Reading a minibinder interface one mutation at a time

A lysine projects from a strand beside an otherwise mostly helical binding site, its positive charge facing aspartates in a loop of the binder. It belongs to our target, a winged helix DNA-binding domain-containing protein from Bacillota. The binder is an 80-residue minibinder with three helices. All structures and binding effects here are computed, and none is measured.

Target sequence: MIKGRETFKIFESNIRLKMVAGLSKSNLTYNQLRELCNCSDGNIATHTKKLVSAGFIDVKKEFVNNKPKTTYNLTEYGQKEFKEYIKFLKKIIEETEK

Starting binder: SARLRYLIRQARRFIRLIRLFDLPGGAFQYFLAANDPDNEGPPDEEAVARFEKKLAEFNAQDAKDEAEAAELKKEDEEEQ

Predicted structure:
Amino acid sequence: MIKGRETFKIFESNIRLKMVAGLSKSNLTYNQLRELCNCSDGNIATHTKKLVSAGFIDVKKEFVNNKPKTTYNLTEYGQKEFKEYIKFLKKIIEETEK
Amino acid sequence: SARLRYLIRQARRFIRLIRLFDLPGGAFQYFLAANDPDNEGPPDEEAVARFEKKLAEFNAQDAKDEAEAAELKKEDEEEQ
Repeated sequence: MIKGRETFKIFESNIRLKMVAGLSKSNLTYNQLRELCNCSDGNIATHTKKLVSAGFIDVKKEFVNNKPKTTYNLTEYGQKEFKEYIKFLKKIIEETEK
Repeated sequence: SARLRYLIRQARRFIRLIRLFDLPGGAFQYFLAANDPDNEGPPDEEAVARFEKKLAEFNAQDAKDEAEAAELKKEDEEEQ
């Protein structure tokens, strides 16, 4: 019987999985997340709020060239939990190959 | 069990996602640069197009699988 961590519920959303996977490679702006996830402004707001509340990501709001710019980064905790999720999925694949 | 089938599907989806981000030639990085108006680096339209094509293919497959994944998730919750 294979059991996951409570935090893995964060990755059950396909949108949140894409967000975290992208953030594991690079800090991303709001526009980069939207284009990567092919999602609405409402979807971005909902899912980033869940990620912030879980402690997976941080949000930085600043002005660049007199325009607002929002940037997201994966926290150390978020990176750790994502790596644990990868290990968990890898174990599942290995069990099905036996 | 519904739980195992759901998790296998999630693992396969994750593998497809990793392959997308690891496309050769830095395609993902050029896609990101193209979507940052403050980026000063030179664009690579072929790399961006390559990533965008693969992203669209991933999203299309994901949409096909979503109803099946949601059904398996419901069955998993009922088994608990």

Each step makes one mutation in the binder and compares the result with the running best. A mutation is carried forward only if it ranks higher.

Q: Binder Asp36, in the loop after helix 2, forms a salt bridge with that lysine, target Lys69. What does D36W do?

A: Predicted binding is greatly reduced, and the binder can no longer be placed reliably on the target. There are no new contacts to interpret, but losing the charge pair and adding a bulky ring could both contribute.

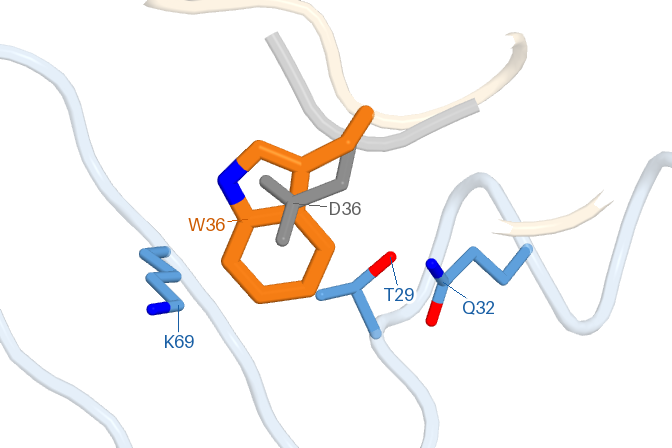
D36W near target Thr29, Gln32 and Lys69, with the old side chain in gray, the new one in orange and target residues in blue. Dashes in these pictures mark polar contacts in a single prediction; the text goes by what most predictions agree on, which may be fewer bonds.

Q: In the same loop, binder Asp38 touches target Val64, hydrogen-bonds to Asn65 and pairs with Lys69. How does D38I fare?

A: It ranks lower. Isoleucine lies against target Val64 and Lys69, but the hydrogen bond and salt bridge are gone. Nonpolar contact seems a poor substitute for them.

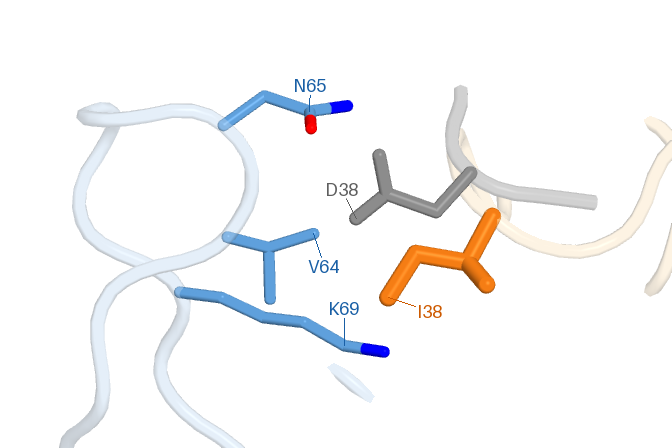
D38I with target Val64, Asn65 and Lys69.

Q: On helix 1, binder Leu7 rests against target Phe88 and Ile92. What happens with L7F?

A: Predicted binding is improved, and L7F joins the running best. The ring keeps both partners and also reaches target Ile2, as does binder Arg3, while binder Ile15 loses touch with target Ile93. The larger side chain probably covers this hydrophobic patch more fully.

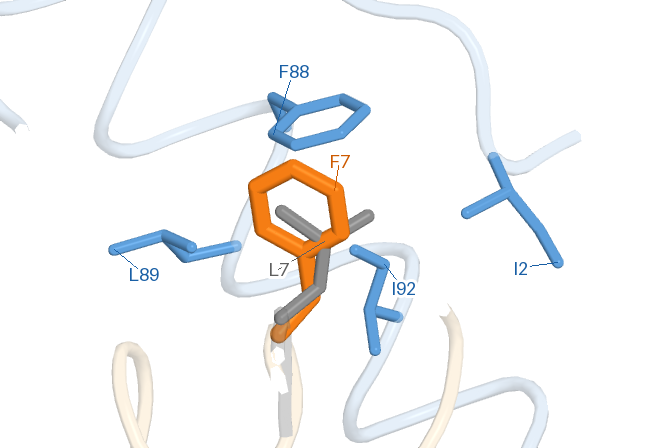
L7F among target Ile2, Phe88, Leu89 and Ile92.

Q: Binder Arg13, on helix 1, lies against target Asn14 and hydrogen-bonds to it. What is the effect of R13M?

A: It is predicted to be neutral, so arginine stays. Methionine contacts target Leu17 instead. The binder's own Leu17 loses that partner, and binder Asp22 loses its salt bridge to target Lys25. The gain and losses may roughly cancel.

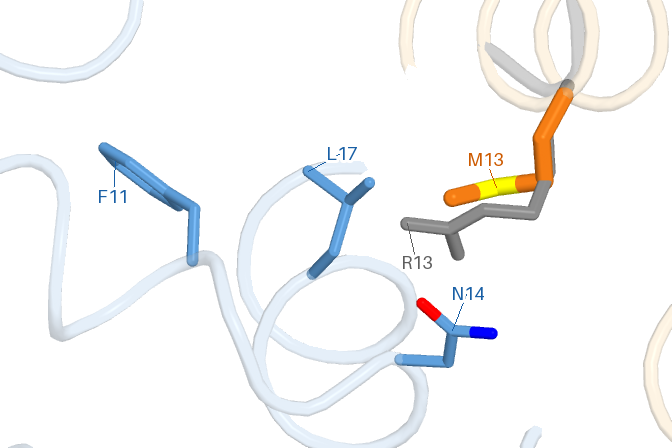
R13M with target Phe11, Asn14 and Leu17.

Q: Next along the helix, binder Phe14 sits among target Leu17, Phe82, Ile86 and Leu89. Where does F14L rank?

A: It ranks higher and is kept. Leucine holds the same partners, binder Phe7 and Gln10 now reach target Leu89, and binder Arg13 hydrogen-bonds to the backbone of target Phe11. A smaller hydrophobic residue may let its neighbours settle against the target.

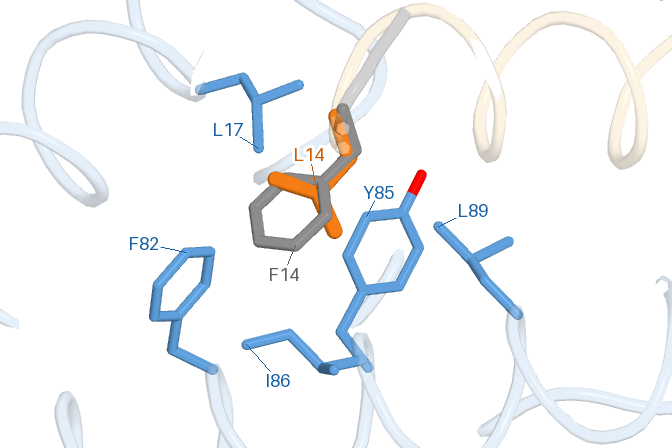
F14L among target Leu17, Phe82, Tyr85, Ile86 and Leu89.

Q: Binder Ile18, a turn further along helix 1, has no consistent contact with the target. What comes of I18F?

A: It comes out ahead in the prediction and is carried forward with L7F and F14L. The ring meets target Lys25, Phe82 and Ile86, and engaging this surface is a likely source of the gain. Contacts shift elsewhere too: binder Gln10 takes over the hydrogen bond to target Phe11 and adds one to Tyr85, while binder Leu14 gives up target Ile86 and Leu89.

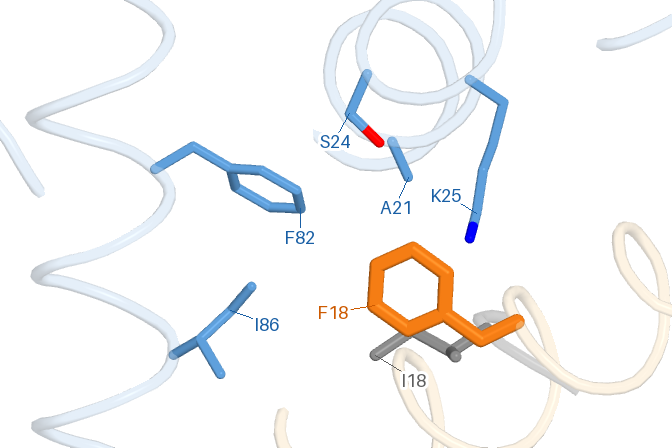
I18F with target Ala21, Ser24, Lys25, Phe82 and Ile86.

Q: On helix 2, binder Leu32 nestles against target Leu28 and Gln32, with a backbone hydrogen bond to the latter. What does L32S do?

A: The mutation is predicted to be strongly deleterious. Serine makes no lasting contact, and binder Phe31 and Asn35 lose target Leu36 and Glu35, respectively. In the altered pose, binder Glu52 comes close to the like charge of target Glu35. The leucine probably anchors helix 2 in a way that a small polar residue cannot.

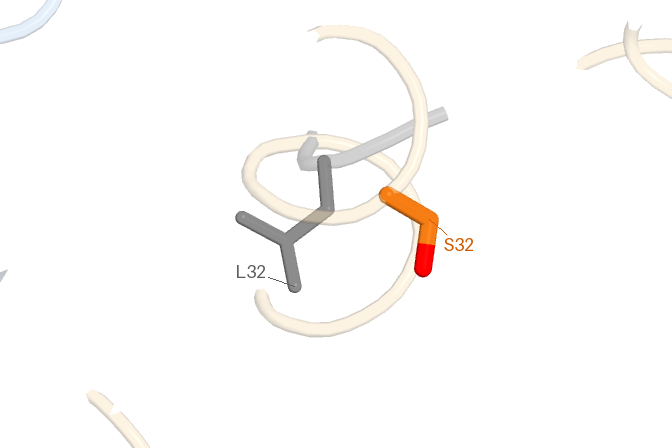
L32S, with the previous binder laid onto the new pose.

Q: Binder Lys54, on helix 3, has no regular partner on the target. How does K54R compare?

A: Predicted binding is unchanged. Arginine finds no partner either, and exchanging one positive residue for another here presumably alters little that the target encounters.

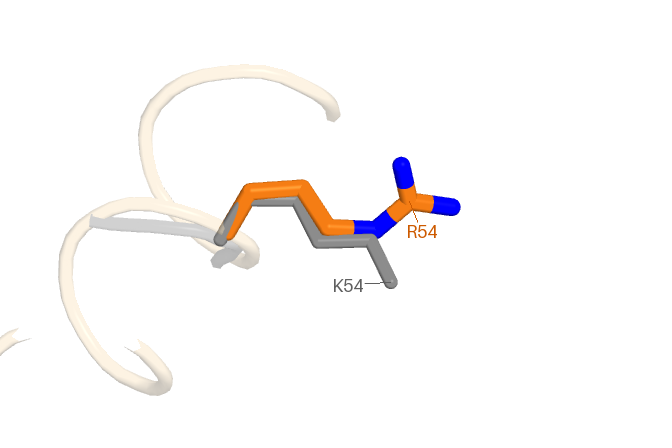
K54R, with no target residue close enough to draw.

Q: Binder Asn35, at the end of helix 2, touches target Gln32 and Glu35. What about N35R?

A: The two designs rank about level. Arginine touches target Glu35 without forming a salt bridge and leaves Gln32, while binder Phe28 picks up target Leu36. Simply placing opposite charges near each other appears to be insufficient.

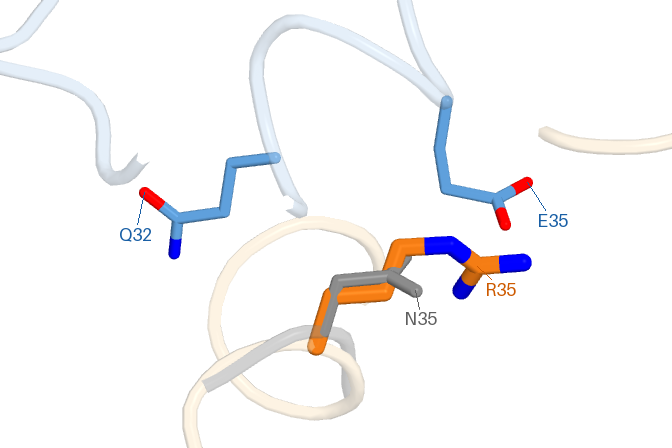
N35R beside target Gln32 and Glu35.

Q: Back on helix 1, binder Ala11 sits against target Leu89 and Ile93. What follows from A11G?

A: The prediction is essentially unchanged. Glycine only grazes those residues, and binder Ile8 loses target Ile93. This suggests that the alanine's methyl group contributes little.

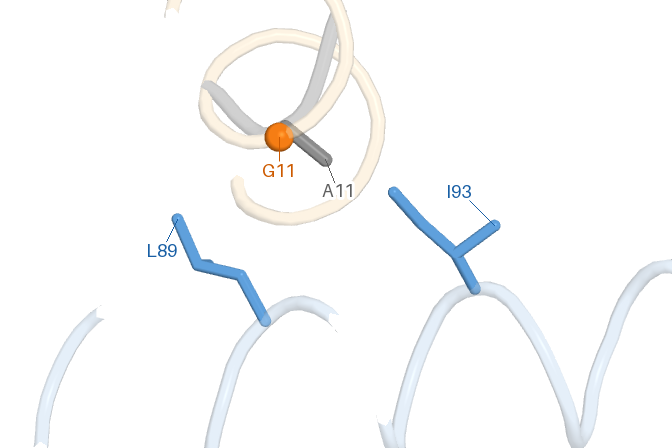
A11G opposite target Leu89 and Ile93.

Q: Binder Asn39 lies in the loop after helix 2 and makes no persistent target contact. How does N39S do?

A: It is neutral in the prediction. Serine also stays out of the interface, which probably explains why the exchange is tolerated.

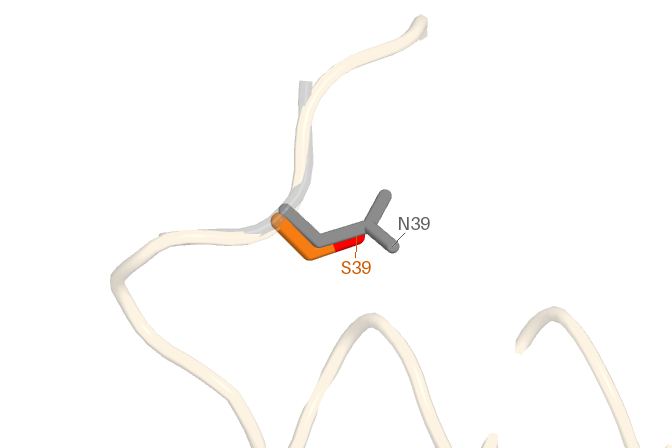
N39S, with no target residue within drawing range.

Q: On helix 3, binder Leu55 just brushes target Glu35 and Leu36. What is the result of L55W?

A: It comes out behind in the prediction. Tryptophan contacts target Lys18 and Leu36 and hydrogen-bonds to the latter's backbone. However, binder Leu17 and Phe58 lose target Lys18, and binder Phe51 loses target Leu36. The large ring seems to win its place by displacing useful neighbours.

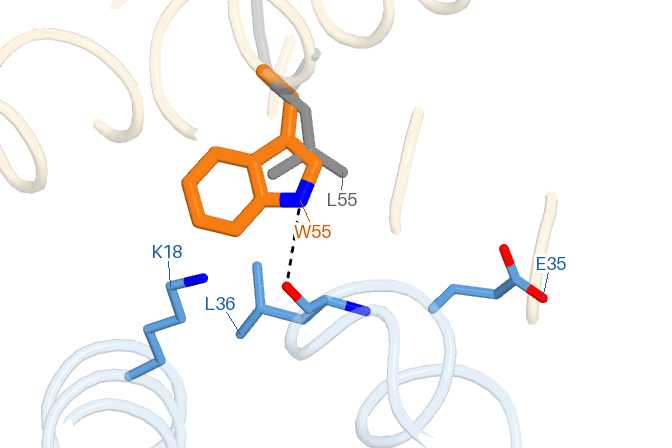
L55W with target Lys18, Glu35 and Leu36.

Q: Binder Tyr6, on helix 1, makes only glancing contact with target Phe11, Glu12 and Tyr85. Where does Y6K land?

A: It ranks about the same as the running best. Lysine forms a salt bridge with target Glu12, and binder Leu55 gains target Leu36 as binder Ile8 loses target Ile93. A charge pair may bring little net benefit where water competes for both partners.

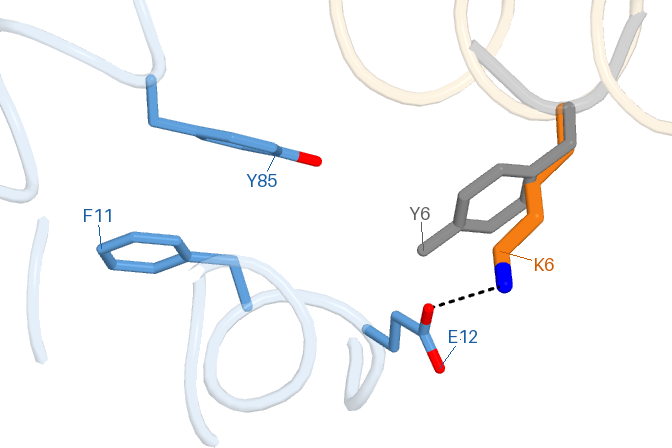
Y6K near target Phe11, Glu12 and Tyr85.

Q: Near the start of helix 1, binder Arg3 lies along target Ile2 and hydrogen-bonds to its backbone. What does R3A change?

A: Predicted binding holds steady, although alanine loses the hydrogen bond and scarcely reaches target Ile2. The arginine's hold on this end of the target chain is probably dispensable.

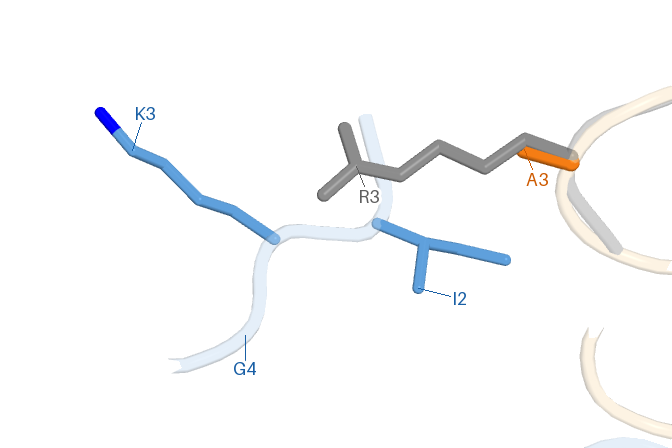
R3A with target Ile2, Lys3 and Gly4.

Q: Its neighbour, binder Leu4, also contacts target Ile2. How does L4H fare?

A: Predicted binding is reduced. Histidine keeps target Ile2 and adds contact and a hydrogen bond with Thr96, while binder Ile8 gains target Ile92. These contacts do not explain the decline.

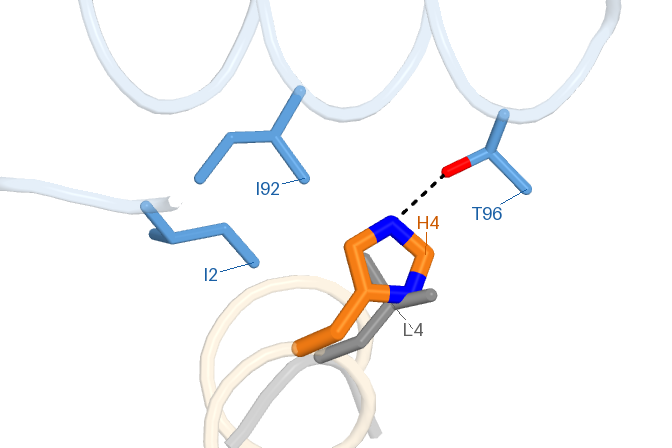
L4H with target Ile2, Ile92 and Thr96.

Q: Binder Ala11 still faces target Leu89 and Ile93 in the running best. What happens with A11L?

A: The mutation is predicted to be neutral. Leucine keeps both partners and adds target Lys90. Binder Leu4 gains target Thr96, while binder Arg13 loses its packing against target Asn14. With glycine, alanine and leucine ranking alike, size appears to matter little here.

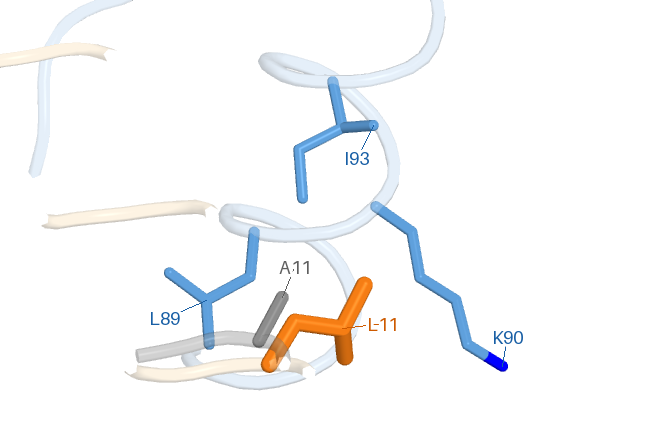
A11L opposite target Leu89, Lys90 and Ile93.

Q: Binder Phe18, introduced earlier, leans on target Lys25, Phe82 and Ile86. What is the effect of F18D?

A: Predicted binding is about the same, and phenylalanine stays. Aspartate trades the hydrophobic contacts for a salt bridge with target Lys25, and binder Leu17 gains target Ala21. Lysine has both a hydrocarbon stem and a charged tip, so a ring and an acid may offer comparable ways to engage a surface that isoleucine misses.

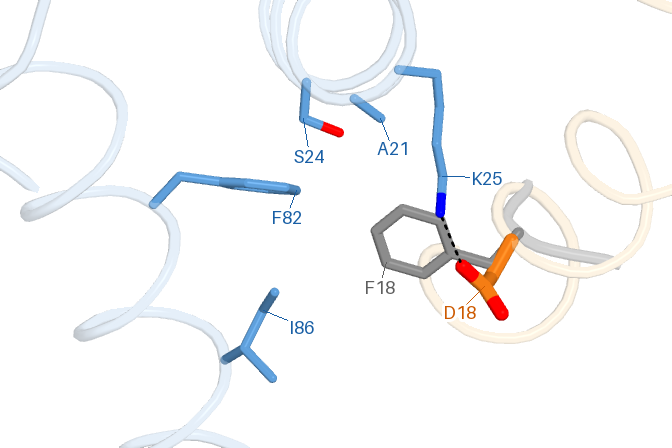
F18D with target Ala21, Ser24, Lys25, Phe82 and Ile86.

Q: Binder Gln10, on helix 1, hydrogen-bonds to target Tyr85 and the backbone of Phe11, and touches Leu89. How does Q10M compare?

A: It ranks lower. Methionine retains target Leu89 but makes neither hydrogen bond, and binder Ile8 loses target Ile93. Binder Asp62 and Lys73 gain polar contacts with target Asn14 and Glu12, respectively, but these apparently cannot make up for the glutamine's amide.

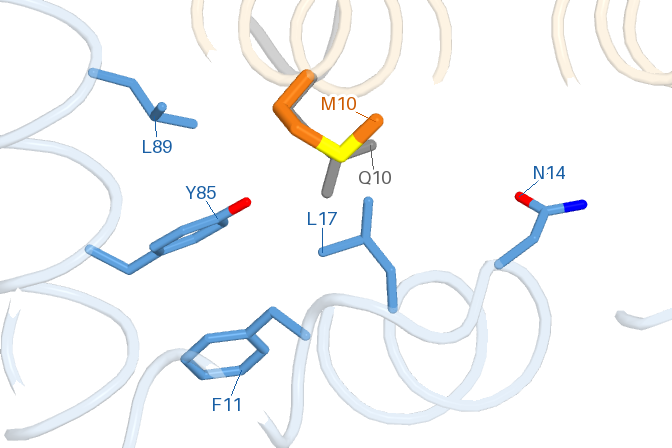
Q10M among target Phe11, Asn14, Leu17, Tyr85 and Leu89.

The best design overall carries L7F, F14L and I18F. It ranks far higher than the start, and its interface is predicted with confidence.

Final binder: SARLRYFIRQARRLIRLFRLFDLPGGAFQYFLAANDPDNEGPPDEEAVARFEKKLAEFNAQDAKDEAEAAELKKEDEEEQ

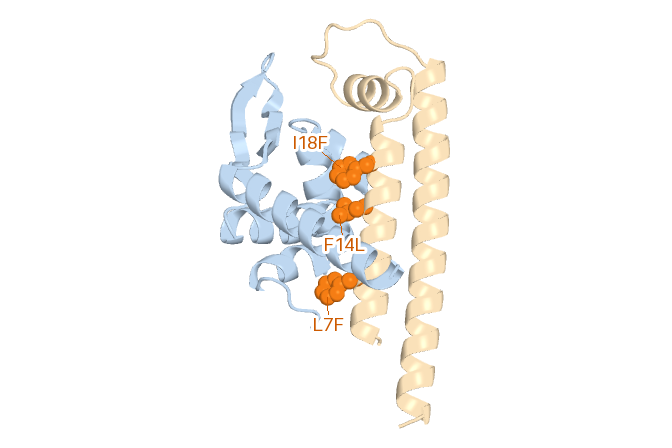
The final complex, with the target in pale blue, the binder in pale orange and the side chains from L7F, F14L and I18F as orange spheres.

Along binder helix 1, the predictions favor hydrophobic residues sized to their surroundings: phenylalanine at position 7 against target Ile2, Phe88, Leu89 and Ile92, and leucine at 14 against target Leu17, Phe82 and Tyr85. Binder position 18 does well with a side chain that reaches target Lys25, either phenylalanine or aspartate. On helix 2, they favor keeping leucine at 32 against target Leu28 and Gln32.

They also favor specific polar partners: glutamine at binder position 10 for target Tyr85 and the Phe11 backbone, and aspartates at binder positions 36 and 38 for target Lys69. Binder positions 3, 6, 11, 13, 35, 39 and 54 tolerate the mutations tried, with no predicted gain. The changes to avoid, as modelled, are making positions 10, 36 or 38 hydrophobic, shrinking Leu32 to serine, putting histidine at 4, and crowding position 55 with tryptophan.